# Nanobody variants against a Devosiaceae polyketide cyclase

The target was a polyketide cyclase from Devosiaceae.

Target sequence: MFPSRTISLVIERPCAEVYAFLADPRTLAQWTEGLLHEPLIALDTWTWTTAHDGQPVVIHFTPPNQHGVLDIRLDLVDLIERHYRVRVFTNGTATELCCTVLQSAGEDDAHFASECEWLRTDLKLLKTFLEARSV

Starting nanobody, numbered sequentially along the chain: EVQLVESGGGVVQPGGSLRLSCAASGFTLSDYNLYWYRQAAGIERELIASILVSGHKIYVKSVKGRFTISRDNSENTMYLQMNSLRAEDTGLYYCATDEANQDTLNEPDHWGQGTLVTVSS

In silico complex, binder last:
Amino acid sequence: MFPSRTISLVIERPCAEVYAFLADPRTLAQWTEGLLHEPLIALDTWTWTTAHDGQPVVIHFTPPNQHGVLDIRLDLVDLIERHYRVRVFTNGTATELCCTVLQSAGEDDAHFASECEWLRTDLKLLKTFLEARSV
Amino acid sequence: EVQLVESGGGVVQPGGSLRLSCAASGFTLSDYNLYWYRQAAGIERELIASILVSGHKIYVKSVKGRFTISRDNSENTMYLQMNSLRAEDTGLYYCATDEANQDTLNEPDHWGQGTLVTVSS
Repeated sequence: MFPSRTISLVIERPCAEVYAFLADPRTLAQWTEGLLHEPLIALDTWTWTTAHDGQPVVIHFTPPNQHGVLDIRLDLVDLIERHYRVRVFTNGTATELCCTVLQSAGEDDAHFASECEWLRTDLKLLKTFLEARSV
Repeated sequence: EVQLVESGGGVVQPGGSLRLSCAASGFTLSDYNLYWYRQAAGIERELIASILVSGHKIYVKSVKGRFTISRDNSENTMYLQMNSLRAEDTGLYYCATDEANQDTLNEPDHWGQGTLVTVSS
């Protein structure tokens, strides 16, 4: 069994709006600072590539669905696959977002804690970005 | 008693610079993630900059390249250097903190009272 973290937040926007924004791979670069410093390049509709610290990254997005599933899988060179298990659902007039990550085999505790803090900060930026939009 | 106190706000012309300070008392900043938020009139507070316990710095796109967040653990203080200021940067600037490893992202644990920045000619 590997350690896990589930990080959650409420976004004061309707769930359909939050889902539509996150389901579009092109929006990932608009709100993340922890993952992306290079342009996203499509390999196909749901498989994209970019660079992280000069290393290629393959990003697998979940195709649109009716279950609020927005999982993102990163394949890193010489490294551990990172899986963001993302769910969104209605919470009153707002959206609940939950993201679960697992510590990978061979990943030390400090690295995993740092990755979780990047995720927390990116999710705070997502909330700020979506709530500041006029439409 | 736990407090965050911002200082360094003021009136500045477009293209000018300001340095905001946030001094903590009653707790030690070194164990915390540190944030700057701003609030323009009629808008919710927005997160604009973070410095993580690890030392990583994160900025929203509207301030990246112009603003720099930093911390000085020996003075128990964090800073926001704001350069190339624009009229849209006008607002009330808050510092905020939370502990690392929090799994429900509600409000930060601690907030300052805010310092006003006005960018006008």

All structures and binding outcomes here were computed, and none was measured.

## Round 1: Q102W

Q102, in the binder's CDR3 loop, hydrogen-bonded through its backbone to target R120. Binding-wise, the Q102W variant was predicted to be severely impaired relative to the starting design, which remained the incumbent. The variant could not be placed reliably on the target. Since the original contact used the backbone, the bulky indole may have disturbed the loop's shape or fit.

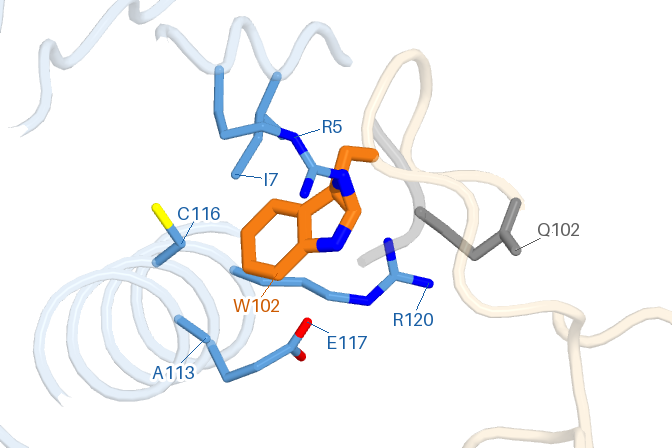
Q102W near target R5, E117 and R120, with the old side chain in gray, the new one in orange and target residues in blue. Only one of the repeated predictions is pictured each time, with dashes for its possible hydrogen bonds; some don't hold up in repeat predictions, and the text doesn't count them.

## Round 2: D103Y

The next CDR3 residue, D103, formed a salt bridge with target R5 and a backbone-to-backbone hydrogen bond with target S8, both on a strand. In the D103Y variant, the modelled association was much weaker than in the incumbent. No trustworthy complex emerged. Tyrosine removed the charge and added a large ring, which may have crowded the strand.

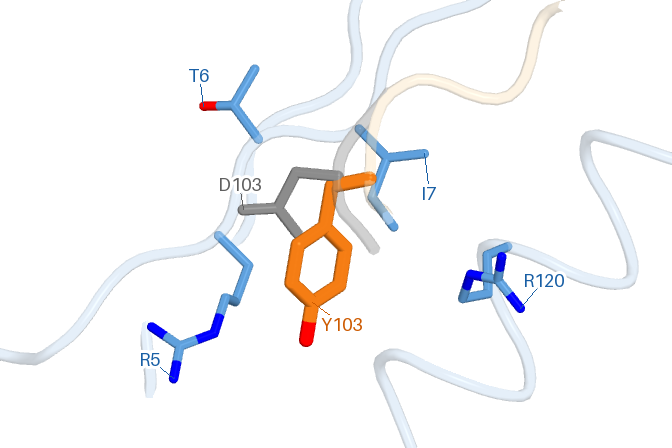
D103Y beside target R5, T6, I7 and R120.

## Round 3: D103S

Serine replaced the same aspartate, the binder's partner for target R5 and S8. The D103S change decreased predicted affinity, though less than tyrosine had. The binding geometry was again uncertain. Serine is too small to make crowding likely, so the lost salt bridge may have mattered in this background.

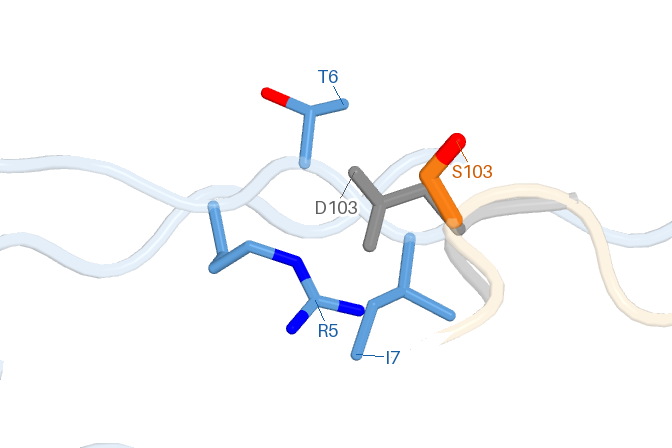
D103S beside target R5, T6 and I7.

## Round 4: D103P

Proline removed the binder's carboxylate opposite target R5 and constrained the backbone that paired with target S8. Given D103P, computed binding dropped. With no dependable structure, the cause was unclear, but any benefit of stiffening apparently failed to offset the lost charge in this setting.

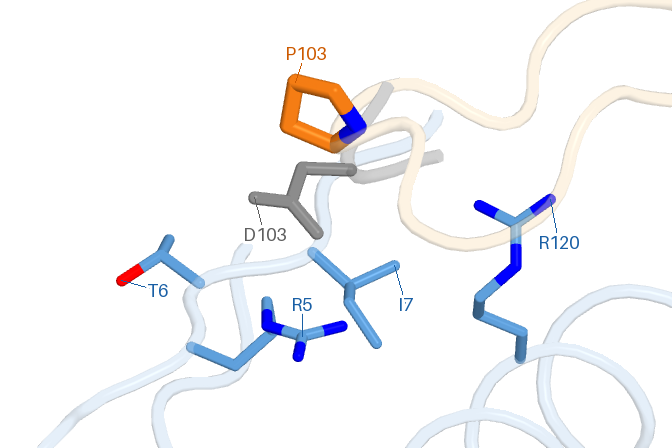
D103P beside target R5, T6, I7 and R120.

## Round 5: D103T

Threonine put a branched, neutral side chain where binder D103 had met target R5 and S8. For mutant D103T, predicted binding was diminished, and the incumbent kept its aspartate. The new contacts could not be assigned. As with serine, a hydroxyl seemed a poor substitute for the charge in an otherwise unchanged binder.

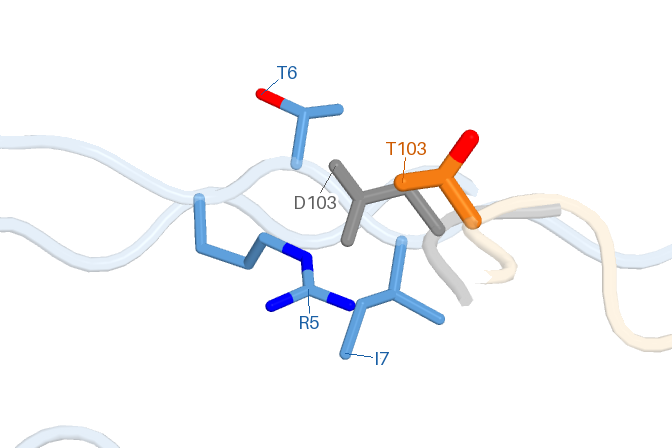
D103T beside target R5, T6 and I7.

## Round 6: S50R

S50, in the binder's CDR2, only grazed target T121. Variant S50R behaved in the prediction as roughly equivalent to the incumbent and was not retained.

The arginine hydrogen-bonded to target T121, formed a salt bridge with D122 and lay against L125. The binder also shifted, bringing its N33 and Y35 against target T121 and its E44 against target A132. These extra contacts brought no clear advantage, perhaps because immobilizing and desolvating an arginine cost about as much as they returned.

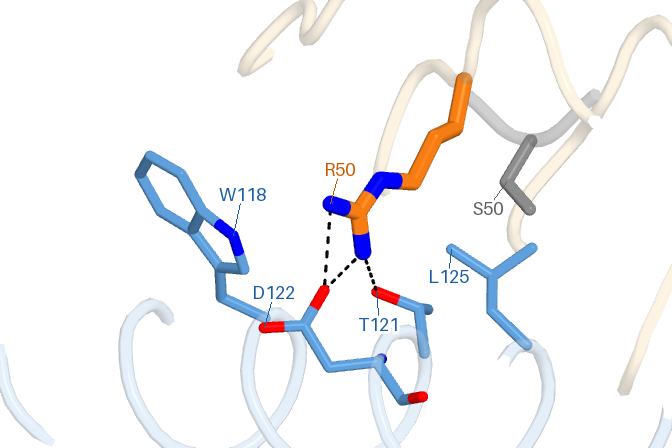
S50R among target W118, T121, D122 and L125.

## Round 7: I58P+D98Y+L105G

Binder I58, in CDR2, rested on target W118 and T121. In CDR3, D98 formed a salt bridge with target K124, while L105 nestled against target I7, R120 and L123 and paired its backbone with S8. The I58P+D98Y+L105G variant was greatly impaired in predicted binding and was set aside.

It had no reliable docked arrangement. Two branched hydrophobic side chains and a charge were replaced together, so no single mutation could be blamed.

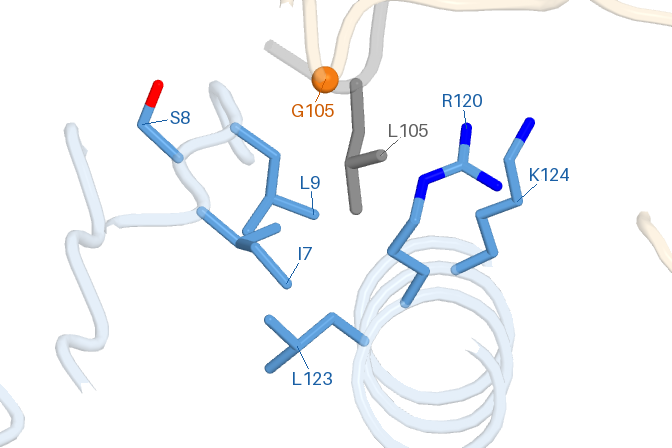
L105G, with the variant laid onto the earlier design's pose, near target I7, S8, R120 and L123.

## Round 8: L105Y

This time only binder L105 changed, at its seat between target strand residue I7 and helix residues R120 and L123. With L105Y, the computed association was far weaker than the incumbent's. The model could not settle on a placement. The space between strand and helix plausibly suited leucine's shape better than a longer, rigid ring with a polar tip.

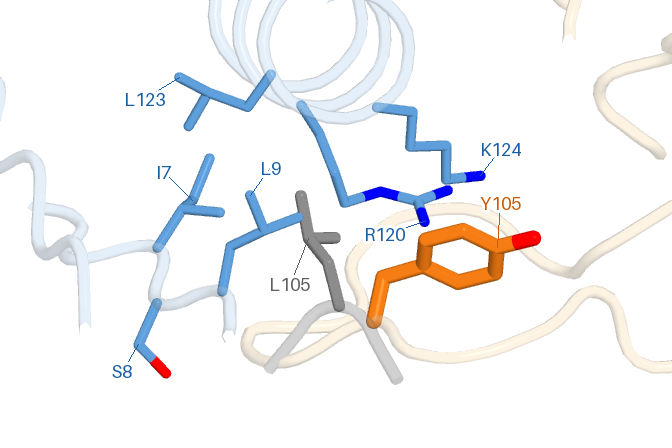
L105Y among target I7, L9, R120, L123 and K124.

## Round 9: Y59F+E99D

Binder Y59, in CDR2, brushed target E33, and E99, in CDR3, had no persistent partner on the target. Together, Y59F+E99D increased predicted affinity, and this variant became the incumbent.

F59 still made only glancing contact with target E33, whereas D99 gained a backbone hydrogen bond to target R120. Binder S54 now hydrogen-bonded to target E117, the backbone of binder A100 bonded to target R5, and binder D103 leaned on target I7. Binder N101 lost its backbone bond to target E117. The shorter acid may have let CDR3 resettle, although neither mutation was tested alone.

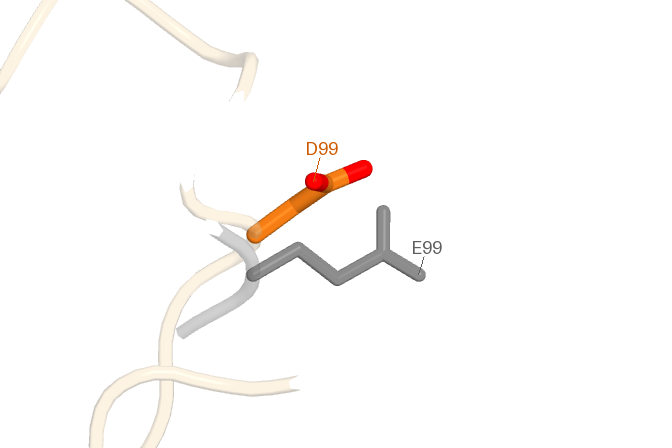
E99D, with no target residue close enough to be drawn.

## Round 10: N106W

N106, in the binder's CDR3, lay against target V10 and hydrogen-bonded to its backbone. With N106W, modelled binding fell below that of the new incumbent, so asparagine stayed. Tryptophan still touched target V10 but lost the hydrogen bond, and binder framework residue L47 lost a backbone bond to target T128. This strand's backbone probably favored a polar partner over extra hydrophobic surface.

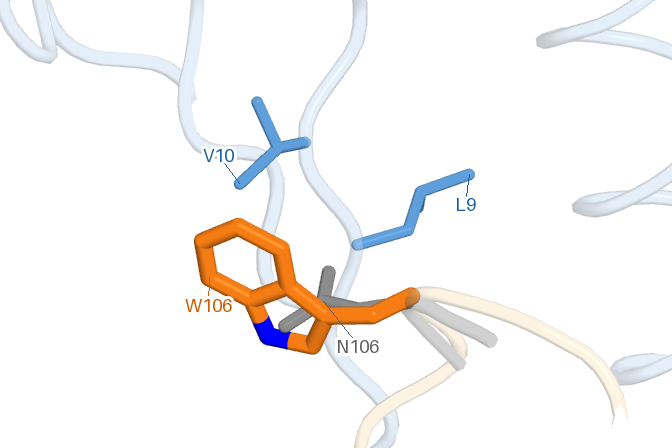
N106W beside target L9 and V10.

## Round 11: Y35H+I58W+A100Q

These mutations spanned the three CDRs. Binder Y35 lay against target K124, binder I58 touched target E33, W118 and T121, and the backbone of binder A100 bonded to target R5. For mutant Y35H+I58W+A100Q, predicted binding was sharply diminished, and the incumbent stood.

No credible complex was available to explain the loss. Crowding by the tryptophan was one possibility, but its effect could not be separated from the other two.

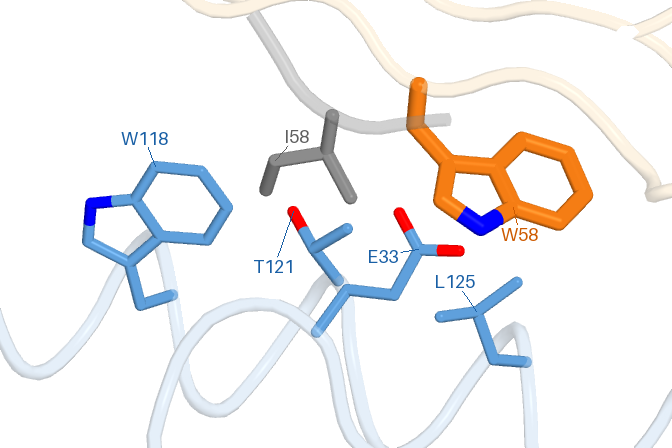
I58W among target E33, W118, T121 and L125.

## Round 12: Q102K

Binder Q102 still held target R120 through a backbone hydrogen bond. Variant Q102K behaved as an improved binder in the model and became the incumbent, carrying Y59F+E99D with it.

Lysine kept that bond while its neighbors changed partners. The backbone of binder A100 switched from target R5 to R120, and that of binder N101 picked up R5. Target R120 lost its salt bridge with binder D98 and its bond to the backbone of binder D99. Lysine added no contact of its own, so the benefit was probably indirect, with a flexible side chain permitting a loop arrangement that tryptophan had not.

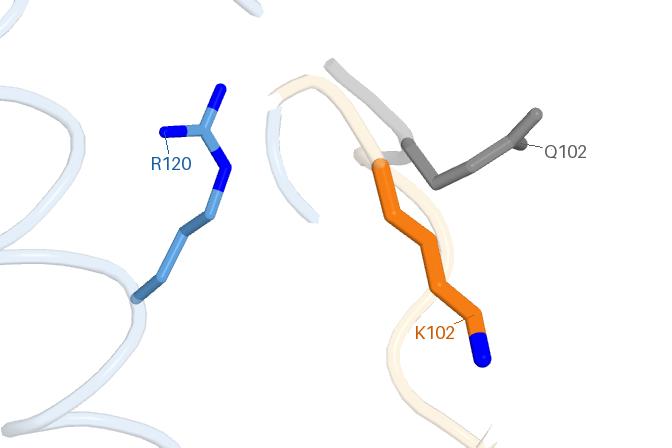
Q102K beside target R120.

## Round 13: S54D+D99E+D103P

Binder S54, in CDR2, hydrogen-bonded to target E117, while binder D99 had no lasting contact. Binder D103 now formed salt bridges with target R5 and R120, touched T6 and I7, and paired with the S8 backbone. In predicted binding, the S54D+D99E+D103P variant was greatly improved, and it became the incumbent.

D54 hydrogen-bonded to target S114 and W118, and the restored E99 remained without a steady partner. P103 gave up both salt bridges but kept the backbone bond to target S8, as proline can through its carbonyl. Binder N33 gained a hydrogen bond to target E117, binder L52 met target W118, and binder I58 traded target W118 for G34. Backbone bonds from binder L47 to target T128 and from binder A100 to target R120 disappeared.

D103P alone had hurt the starting design, so context evidently mattered. Better CDR2 anchoring or the altered CDR3 may have made the salt bridges dispensable, but no variant isolated the source of the gain.

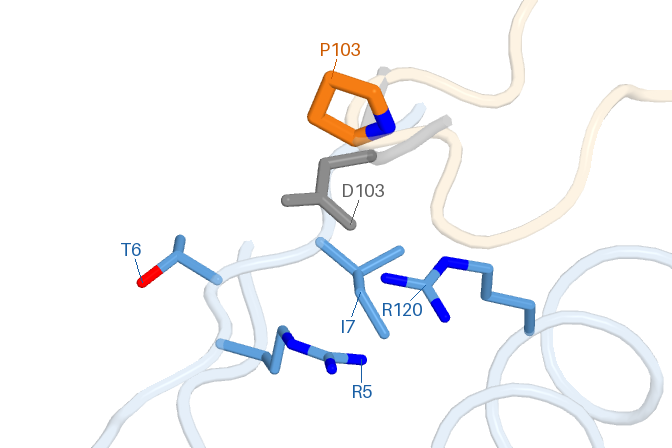
D103P near target R5, T6, I7 and R120.

## Round 14: H56Q+L105P

Binder H56, in CDR2, rested against target W118, while binder L105 touched target I7, R120 and K124 and paired with the S8 backbone. In the H56Q+L105P variant, the predicted hold on the target was much weaker than in the incumbent, and neither mutation was kept.

Q56 still touched target W118 and added hydrogen bonds to S114. P105 contacted target I7, L9, R120 and K124 but lost the S8 bond. Binder L52 and D54 lost their contacts with target W118, and binder I58 returned from target G34 to W118. Proline lacks an amide hydrogen, making broken strand pairing a plausible cause, although H56Q may have contributed.

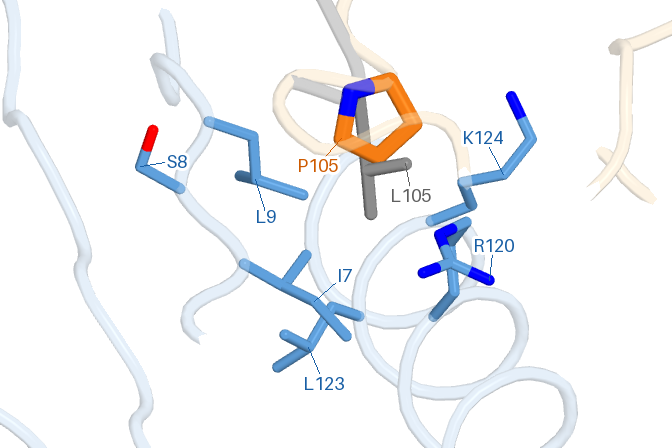
L105P among target I7, S8, L9, R120 and K124.

## Round 15: F59V+N106R

Binder F59 scarcely reached target E33, whereas binder N106 lay along target L9 and V10 and hydrogen-bonded to the V10 backbone. The F59V+N106R change greatly decreased computed affinity and was discarded.

The variant's position on the target was unresolved. Arginine, like tryptophan, may have failed to reproduce asparagine's short-range hydrogen bond, or valine may have supported CDR2 less well than an aromatic ring.

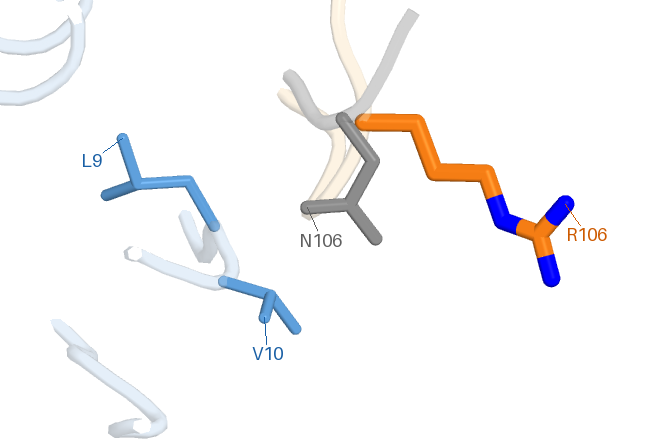
N106R, with the variant laid onto the earlier design's pose, beside target L9 and V10.

## The design carrying S54D+Y59F+Q102K+D103P

The best design overall came from round 13 and was predicted to bind far better than the start, with a confidently modelled interface.

Final sequence: EVQLVESGGGVVQPGGSLRLSCAASGFTLSDYNLYWYRQAAGIERELIASILVDGHKIFVKSVKGRFTISRDNSENTMYLQMNSLRAEDTGLYYCATDEANKPTLNEPDHWGQGTLVTVSS

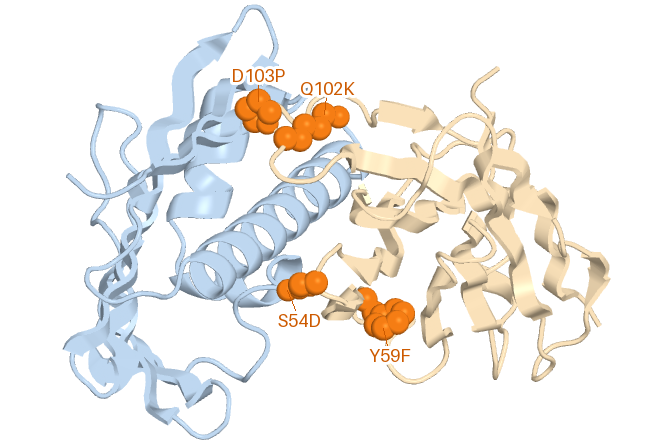
The whole final complex, with the target in pale blue, the binder in pale orange and side chains that differ from the start as orange spheres.

## What this target wants from a binder

The predictions favored a CDR3 running along the target's strand, with binder positions 103 and 105 pairing with the backbone of target S8. Leucine suited binder position 105, between strand and helix, and asparagine suited 106, against target V10. Flexible lysine was preferred at binder position 102. At 103, aspartate beat every single replacement, and proline succeeded only alongside other mutations.

On the helical face, the favored binder offered hydrogen-bonding side chains, N33 to target E117 and D54 to target S114 and W118. Binder L52 and H56 covered target W118, hydrophobic I58 met target T121, and binder Y35, Y37, L47 and acidic D98 surrounded target K124. Binder K61 and K64 supplied positive charge opposite target E33. None of these positions was varied alone.

The predictions disfavored large aromatics at binder positions 102, 103, 105 and 106, as well as combinations placing glycine or proline at 105. Extra contacts, such as those from S50R, did not by themselves improve predicted binding.